The target is Phage Tail Protein X from Negativicutes, or possibly one domain of it: MVDTYTTRSGDTWDLIAYEQMGDCRYVDLLIDANRAHVHTGIFAAGTVLAIPPIPIDGRTKNLPPWRR

The starting binder is an antibody Fv: VH: QVQLVQSGAEVKKPGSSVKVSCKASGGTYRNYAASWVRQAPGQGLEYLGYILTFTGGTRYNQKFKGRVTITADKSTSTAYMELSSLRSEDTAVYYCAREVEEYDTGKTFHYWGQGTMVTVSS VL: DVVMTQSPLSLPVTLGQPASISCRSSQSIKYSDGQTGLYWFQQRPGQSPRRLIYKVSNRDSGVPDRFSGSGSGTDFTLKISRVEAEDVGVYYCMQRKSSDKTFGQGTKLEIK

This is the structural model for those sequences.
């Protein structure tokens, strides 16, 4: 099952991951699920994004660190 | 370990603005959530807003109707909160808080500044 | 706008006895990763708040194991298994799911 999120004006990838997915580290997963929008830096209202599931095995141990 | 140091106490007149700074030292994380929280005398905690430094995205508590602006300067490791059109009910201690995540453990850490007293009086 | 409701608001406790603080959210605060955006903070008299518990049940570094968090859905609990004198203060729950992070009203823990 894949949840969706409709953007609000001023949304960014990290805000959406932080609020909807629980952590900014999921930004890469979010972008990968929504590649048609990969070049969007700041969203207008009304873009529908898929919120991908988080792999259970990687949820707490295998998530990439913040290195950027 | 990260230490958050806030700017000093301020006394302001109604209708003016205040800008409180919050400088981090000892931290090496470049992506974090910086939040601002206030506490009126004898009252509970009230959220103002936050900034995520990866893209600079911000969120604000709608109660303040656009009176709050939160920014960050990565070159100085400093976050700022500006509150405009001050009223006497804005008298409070203003705290900054920062959430970071440790790579090796996946633990998150949450640090608070010492607080900045802002007094709004005529 | 997610409302967080704490109970009780005042909690006198005898030293060495357990304490329990309830927090209820007005709606779900669950993230898509299956975890829940519920946090507990302690504010000792005259000090800045500090986080005790993140995502329902995870203790922050340096928090004694007598503190534990639990809950699911919209009902959450902070427990102190044996209250010590240093535990005096105000305890807040907070939700981090919505863009307007919100705190409970606070529970003042006192030694009777």
């Amino acid at each position: 099952m894949v949840d969706t999120y409709t953007t609000r004006s001023g949304d960014t990838w990290d805000l959406i991951a932080y609020e909807q997915m629980g952590d900014c580290r999921y930004v890469d997963l979010l972008i990968d699920a929504n590649r048609a929008h990969v070049h969007t830096g700041i969203f207008a209202a009304g873009t529908v994004l898929a919120i991908p599931p988080i792999p259970i095995d990687g949820r707490t141990k295998n998530l990439p660190p913040w290195r950027r | 370990q990260v230490q958050l140091v806030q700017s000093g106490a301020e006394v302001k007149k109604p209708g003016s603005s205040v800008k409180v700074s919050c400088k981090a030292s000892g931290g090496t994380y470049r992506n974090y959530a910086a939040s601002w929280v206030r506490q009126a005398p004898g009252q509970g905690l009230e959220y103002l807003g936050y900034i995520l430094t990866f893209t600079g995205g911000t969120r604000y508590n709608q109660k303040f109707k656009g009176r709050v602006t939160i920014t960050a300067d990565k070159s100085t490791s400093t976050a700022y909160m500006e509150l405009s059109s001050l009223r006497s009910e804005d008298t409070a201690v203003y705290y900054c808080a920062r959430e970071v995540e440790e790579y090796d453990t996946g633990k998150t850490f949450h640090y608070w500044g010492q607080g900045t007293m802002v007094t709004v009086s005529s | 706008d997610v409302v967080m409701t704490q109970s009780p608001l005042s909690l006198p406790v005898t030293l060495g006895q357990p304490a329990s603080i309830s927090c209820r959210s007005s709606q779900s605060i669950k993230y898509s990763d299956g975890q829940t955006g519920l946090y507990w903070f302690q504010q000792r008299p005259g000090q800045s708040p500090r986080r005790l518990i993140y995502k329902v049940s995870n203790r922050d570094s340096g928090v004694p194991d007598r503190f534990s968090g639990s809950g699911s859905g919209t009902d959450f609990t902070l427990k102190i298994s044996r209250v010590e004198a240093e535990d005096v203060g105000v305890y807040y729950c907070m939700q981090r799911k919505s863009s307007d992070k919100t705190f409970g009203q606070g529970t003042k823990l006192e030694i009777k």

Binder residues carry H: or L: for the heavy or light chain, and target residues have no prefix. Numbering is sequential along each chain. All structures and binding outcomes here are computational estimates, and none has been measured.

The site centers on a largely helical stretch of the target from D14 to Y26. In the starting model, Y18 lies against H:A33, H:Y50, H:L52, L:R96 and L:K101, and hydrogen-bonds to H:E99. Around it are the nonpolar L15 and M21 and the acidic D11, D14, E19 and D23, with R8 and R25 supplying positive charge. Each mutant is built on and compared with the baseline, meaning the best design so far.

With H:T55S installed, the Fv is predicted to be a better binder. Threonine at this CDR-H2 position rests against D14 and hydrogen-bonds to it through both side chain and backbone. Serine keeps those bonds, and also touches and hydrogen-bonds to T12. A reasonable inference is that dropping the methyl group lets the hydroxyl settle between these polar neighbors. Elsewhere, L:D33 gains contact with M21 and H:Y103 leaves R67. This mutant becomes the baseline.

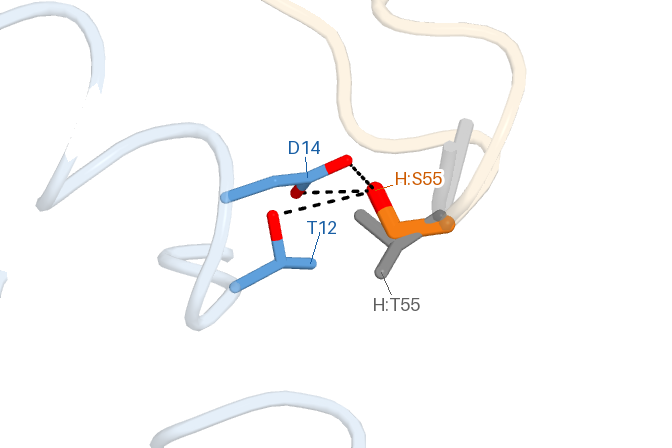
H:T55S beside T12 and D14, with the old side chain in gray, the new one in orange and target residues in blue. Here and below, any dashes link polar atoms that lie close in one sampled model; the text counts only contacts that most of the models share.

Modeling suggests that H:S55H/H:G57N/L:R96F greatly loosens binding relative to the baseline. Before the change, H:S55 bonds to T12 and D14, and H:G57 grazes T12 and L15. L:R96, in CDR-L3, lies against Y18 and hydrogen-bonds to the backbone of Y18 and G22, which a phenylalanine side chain cannot do. The mutant has no reliable bound structure, so we cannot inspect new contacts or divide the blame. The baseline stays.

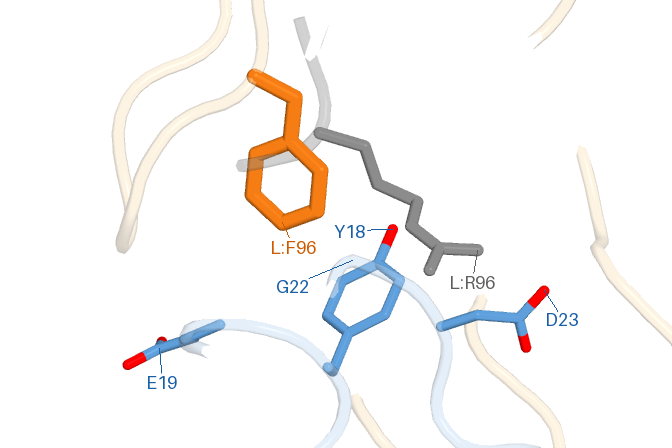
L:R96F with target residues Y18, E19, G22 and D23.

Following H:G57Y, the complex is expected to be far less stable. This CDR-H2 glycine sits just within reach of T12 and L15, and with tyrosine there the model cannot place the Fv with confidence. A large ring may not fit, or the loop may need the backbone freedom of glycine. A sparse contact does not necessarily mark room to fill, and the glycine is kept.

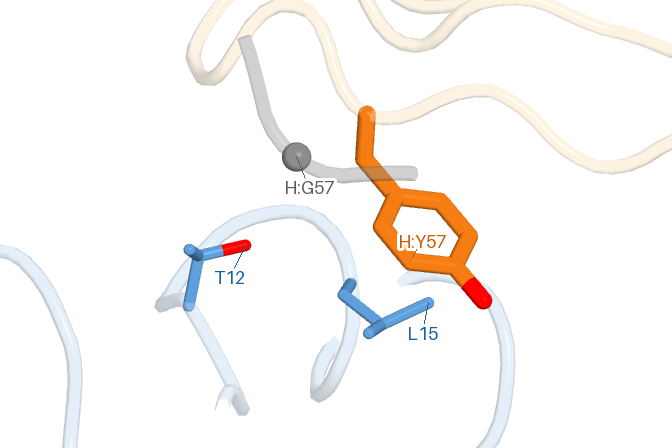
H:G57Y next to target residues T12 and L15.

As for H:R59E, the Fv ends up with much worse predicted binding. The CDR-H2 arginine forms salt bridges with D11 and E19 and lies along L15 and E19, although it is also near the like-charged R8. The glutamate mutant yields no dependable pose. Reversing the charge puts an acid among acids, which probably costs more than any attraction to R8 repays. The arginine stays.

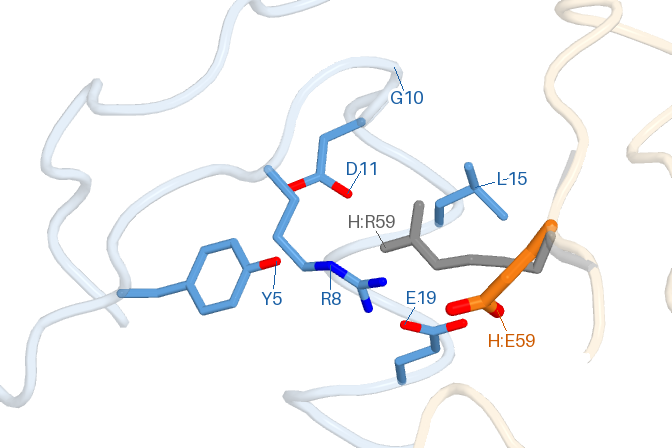
H:R59E laid onto the baseline pose, among target residues including R8, D11, L15 and E19.

With H:G57S/L:D33N/L:S99G in place, the model gives an inferior binder. H:S57 gains hydrogen bonds to T12 and D14 and contact with L15, but the pose shifts, and H:S55 loses T12 and its backbone bond to D14. In CDR-L1, L:D33 touches M21, Y26 and I54 and hydrogen-bonds to Y26, whereas asparagine retains only I54. In CDR-L3, glycine gives up the bond from L:S99 to R8. Other contacts appear, such as H:F54 with W66 and L:K97 with Q20, yet the gains apparently fail to cover the losses. None of these mutations is kept.

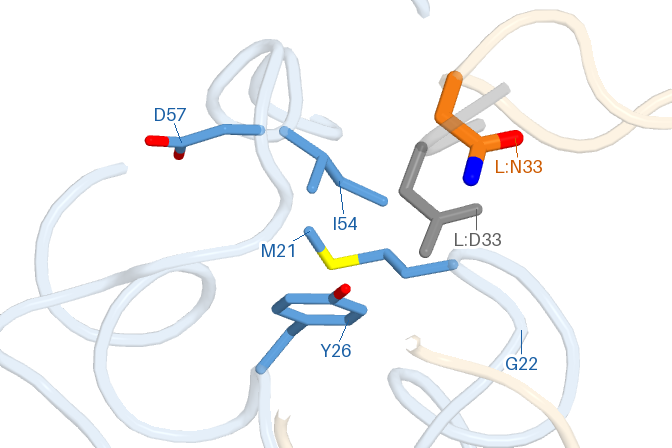
L:D33N with target residues M21, G22, Y26, I54 and D57.

The calculation suggests that L:R96G weakens binding compared with the baseline. Glycine has no side chain to cover Y18 or to reach the backbone of Y18 and G22, and no trustworthy bound arrangement emerges. Because the mutation stands alone, it is evidence that the arginine matters, plausibly through those contacts, though glycine could also make the loop too flexible. L:R96 remains.

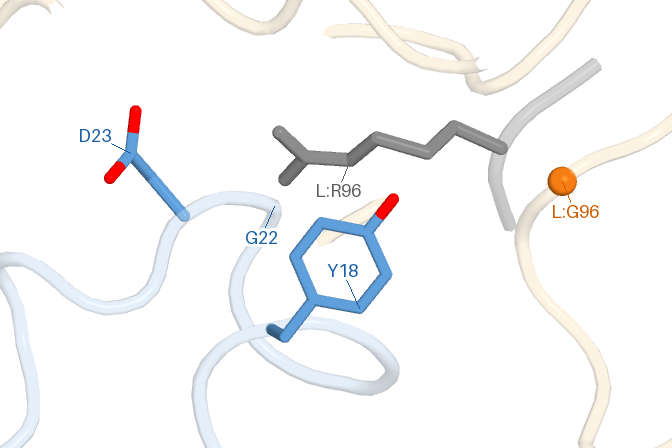
L:R96G near target residues Y18, G22 and D23.

Following H:A33W, the computed complex is much less stable. The small CDR-H1 alanine sits directly against Y18. Tryptophan offers more nonpolar surface, but the Fv no longer docks convincingly. Y18 is already closely surrounded, so crowding is the likely reason, and the alanine is retained.

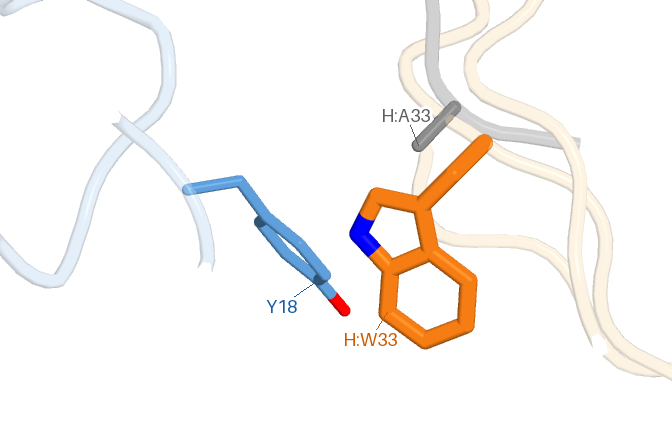
H:A33W beside target residue Y18.

As for H:Y103Q/L:Q35Y/L:R96F, the Fv is predicted to bind far worse. In the baseline, H:Y103 of CDR-H3 leans on R25, L:Q35 of CDR-L1 has no consistent partner, and L:R96 holds Y18 and G22. The mutant's placement is too uncertain to read. Both mutants containing L:R96F fare badly, which fits a need for arginine, but neither isolates that mutation. The baseline is unchanged.

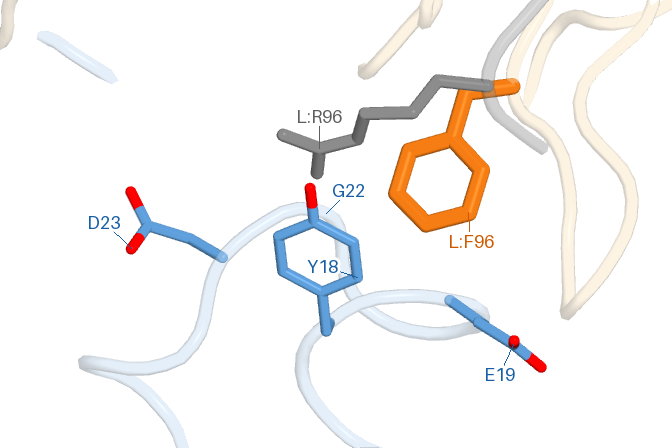
L:R96F superimposed on the baseline pose, with target residues Y18, E19, G22 and D23.

With H:E102F installed, the Fv is expected to be a superior binder. Neither glutamate nor phenylalanine at this CDR-H3 position makes a lasting contact with the target, so direct contacts do not explain the gain. The neighboring H:Y103 does acquire a backbone hydrogen bond to R25. The mutation may adjust the loop, or it may help by removing negative charge near an acidic site. It joins H:T55S in the baseline.

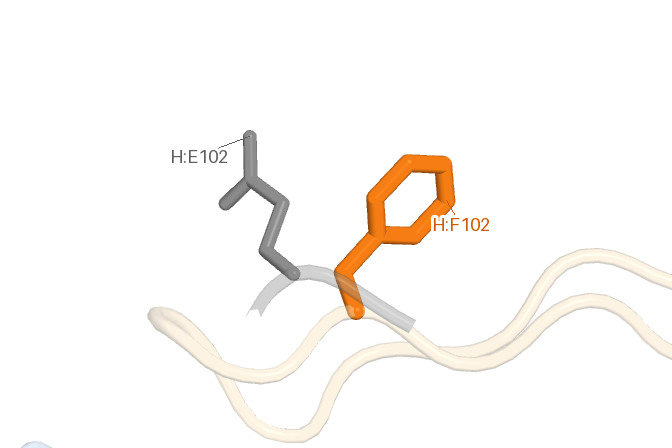
H:E102F, with no target residue close enough to be drawn.

The modeled complex suggests that H:F54Y/H:E101I/L:D100P tightens binding over the baseline. In CDR-H3, H:E101 touches Y18 and hydrogen-bonds to the C24 backbone, but it also presses against the like-charged D23. Isoleucine makes nonpolar contact with Y18 and C24 without that repulsion. H:54 in CDR-H2 only brushes D14 with either ring, and L:100 in CDR-L3 has no steady contact before or after.

The surroundings adjust too. H:E99 now rests on Y18, and H:Y103 trades its backbone bond to R25 for contact and a hydrogen bond with D14. H:A33 leaves Y18, and H:S55 loses its backbone bond to D14. Relief of repulsion is an attractive explanation, but the mutations are tested only together. All three enter the baseline.

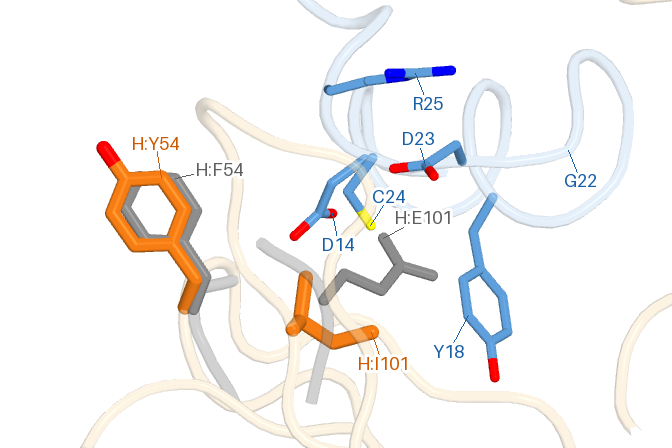
H:E101I and H:F54Y with target residues including D14, Y18, D23 and C24.

Following H:Y50F/H:Y54S/L:Y31L, the predicted stability of the complex falls sharply. Phenylalanine at H:50, in CDR-H2, still covers L15 and Y18 and touches E19, but lacks the hydroxyl that bonds to E19. In CDR-L1, L:Y31 spans E19, M21 and G22, while leucine reaches only G22. H:S54 gains a hydrogen bond to D14 as H:Y103 loses its own. The missing hydroxyl and the lost CDR-L1 ring are both plausible causes, and we cannot separate them. The mutant is set aside.

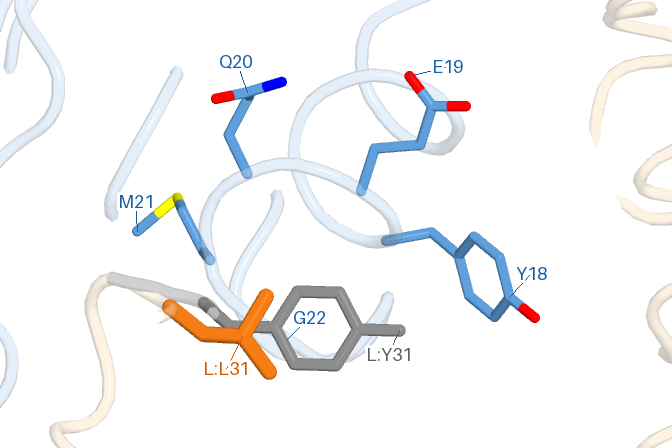
L:Y31L along the target stretch from Y18 to G22.

As for L:S99G, the Fv ends up binding much worse in the model. In the present baseline the serine only skims R8 and E19, and glycine does the same, so local contacts do not account for the drop. The differences appear in the heavy chain: H:Y103 moves from D14 to R25 and H:E99 stops resting on Y18, while H:A33 and H:S55 recover earlier contacts. Perhaps a more flexible CDR-L3 alters how the whole Fv sits. The serine stays.

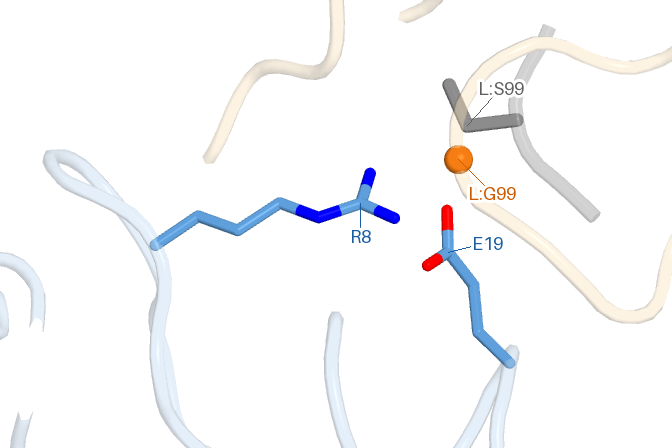
L:S99G near target residues R8 and E19.

With H:Y50R/H:E99R/H:G106A installed, the Fv is computed to be a far poorer binder. The mutations replace H:Y50, which engages L15, Y18 and E19, and H:E99, the CDR-H3 hydrogen-bond partner of Y18. They also add a methyl group where H:G106, in the same loop, approaches D23 and R25. No credible pose results. Positive charge might seem to suit an acidic site, but these arginines may disrupt the fit around Y18. The baseline holds.

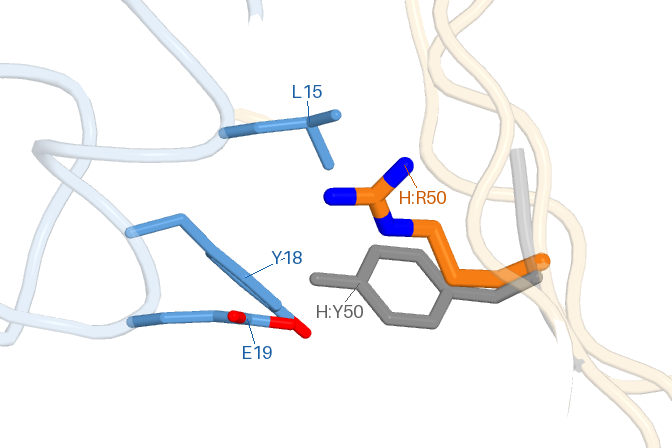
H:Y50R laid onto the baseline pose, with target residues L15, Y18 and E19.

Modeling indicates that H:S55T/L:D33N/L:R96G binds much more loosely than the baseline. The replaced residues hydrogen-bond to T12 and D14, to Y26, and to the backbone of Y18 and G22, respectively. The mutant cannot be positioned reliably. Threonine at H:55 and glycine at L:96 are each less favored in single comparisons, so their costs may accumulate, while the share of L:D33N is unknown. Nothing is carried forward from this mutant.

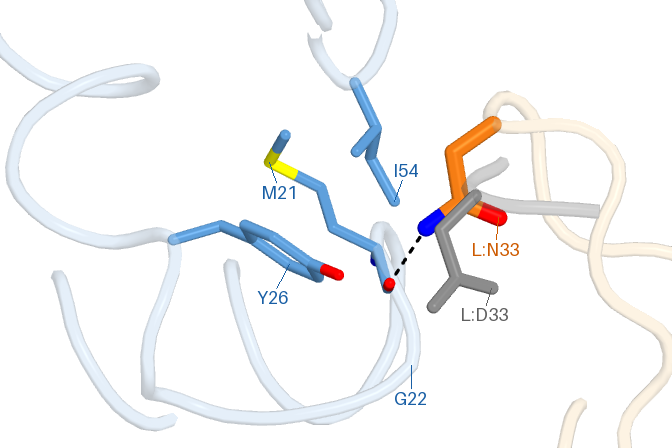
L:D33N beside target residues M21, G22, Y26 and I54.

Following L:K55T/L:K97N/L:S99D, the complex is predicted to be far less stable. L:K55, in CDR-L2, forms a salt bridge with D23 and a hydrogen bond to the G22 backbone, and threonine keeps neither. L:97 is marginal to the interface either way. L:D99 gains a salt bridge with R8 but brings its charge close to E19. Elsewhere, H:Y50 loses L15 and L:Y31 loses E19. The new ion pair seems insufficient to offset the repulsion and lost contacts, and the baseline stands.

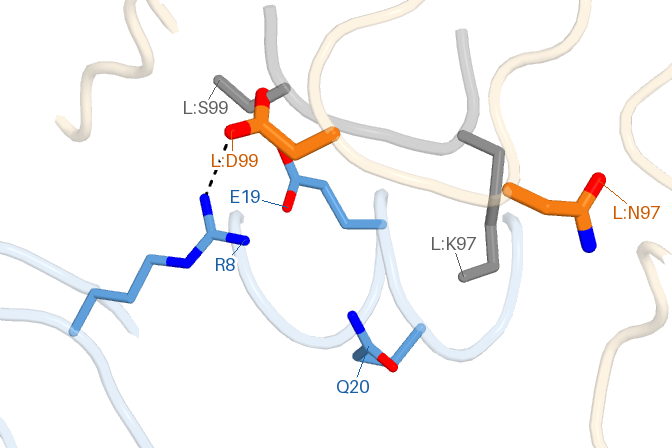
L:S99D and L:K97N with target residues R8, E19 and Q20.

The best design overall carries H:F54Y/H:T55S/H:E101I/H:E102F/L:D100P. It is predicted to bind far better than the starting Fv, with moderate confidence in the modeled interface.

Its sequence is: VH: QVQLVQSGAEVKKPGSSVKVSCKASGGTYRNYAASWVRQAPGQGLEYLGYILTYSGGTRYNQKFKGRVTITADKSTSTAYMELSSLRSEDTAVYYCAREVIFYDTGKTFHYWGQGTMVTVSS VL: DVVMTQSPLSLPVTLGQPASISCRSSQSIKYSDGQTGLYWFQQRPGQSPRRLIYKVSNRDSGVPDRFSGSGSGTDFTLKISRVEAEDVGVYYCMQRKSSPKTFGQGTKLEIK

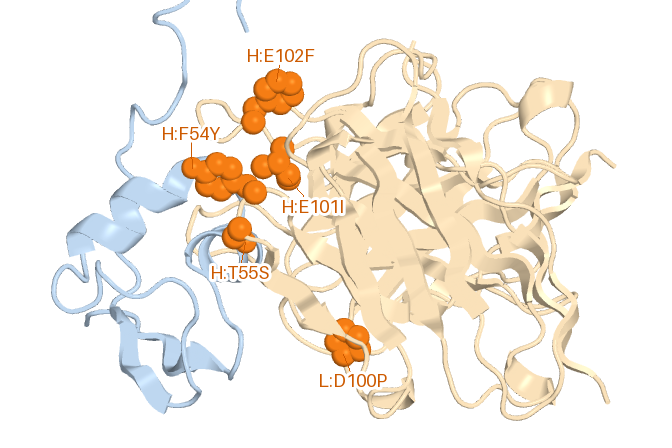
The whole final complex, with the target in pale blue, the binder in pale orange and side chains that differ from the start as orange spheres.

The predictions favor a binder that surrounds Y18 without crowding it. H:Y50, H:L52 and H:I101 supply aromatic and aliphatic surface, H:E99 hydrogen-bonds to Y18, and an arginine at L:96 reaches the nearby target backbone. Around this core, they favor a small hydroxyl at H:55 for T12 and D14, arginine at H:59 for D11 and E19, and serine over glycine at L:99. Phenylalanine is preferred to glutamate at H:102, apparently for indirect reasons.

Combined mutations give less certain support for a nonpolar side chain at H:101, tyrosines at H:50 and L:31 beside E19, aspartate at L:33 for Y26, and lysine at L:55 for D23. The models argue against bulky rings at H:33 and H:57, against acids facing the target's acids, and against giving up established hydrogen bonds and salt bridges in exchange for a new contact nearby.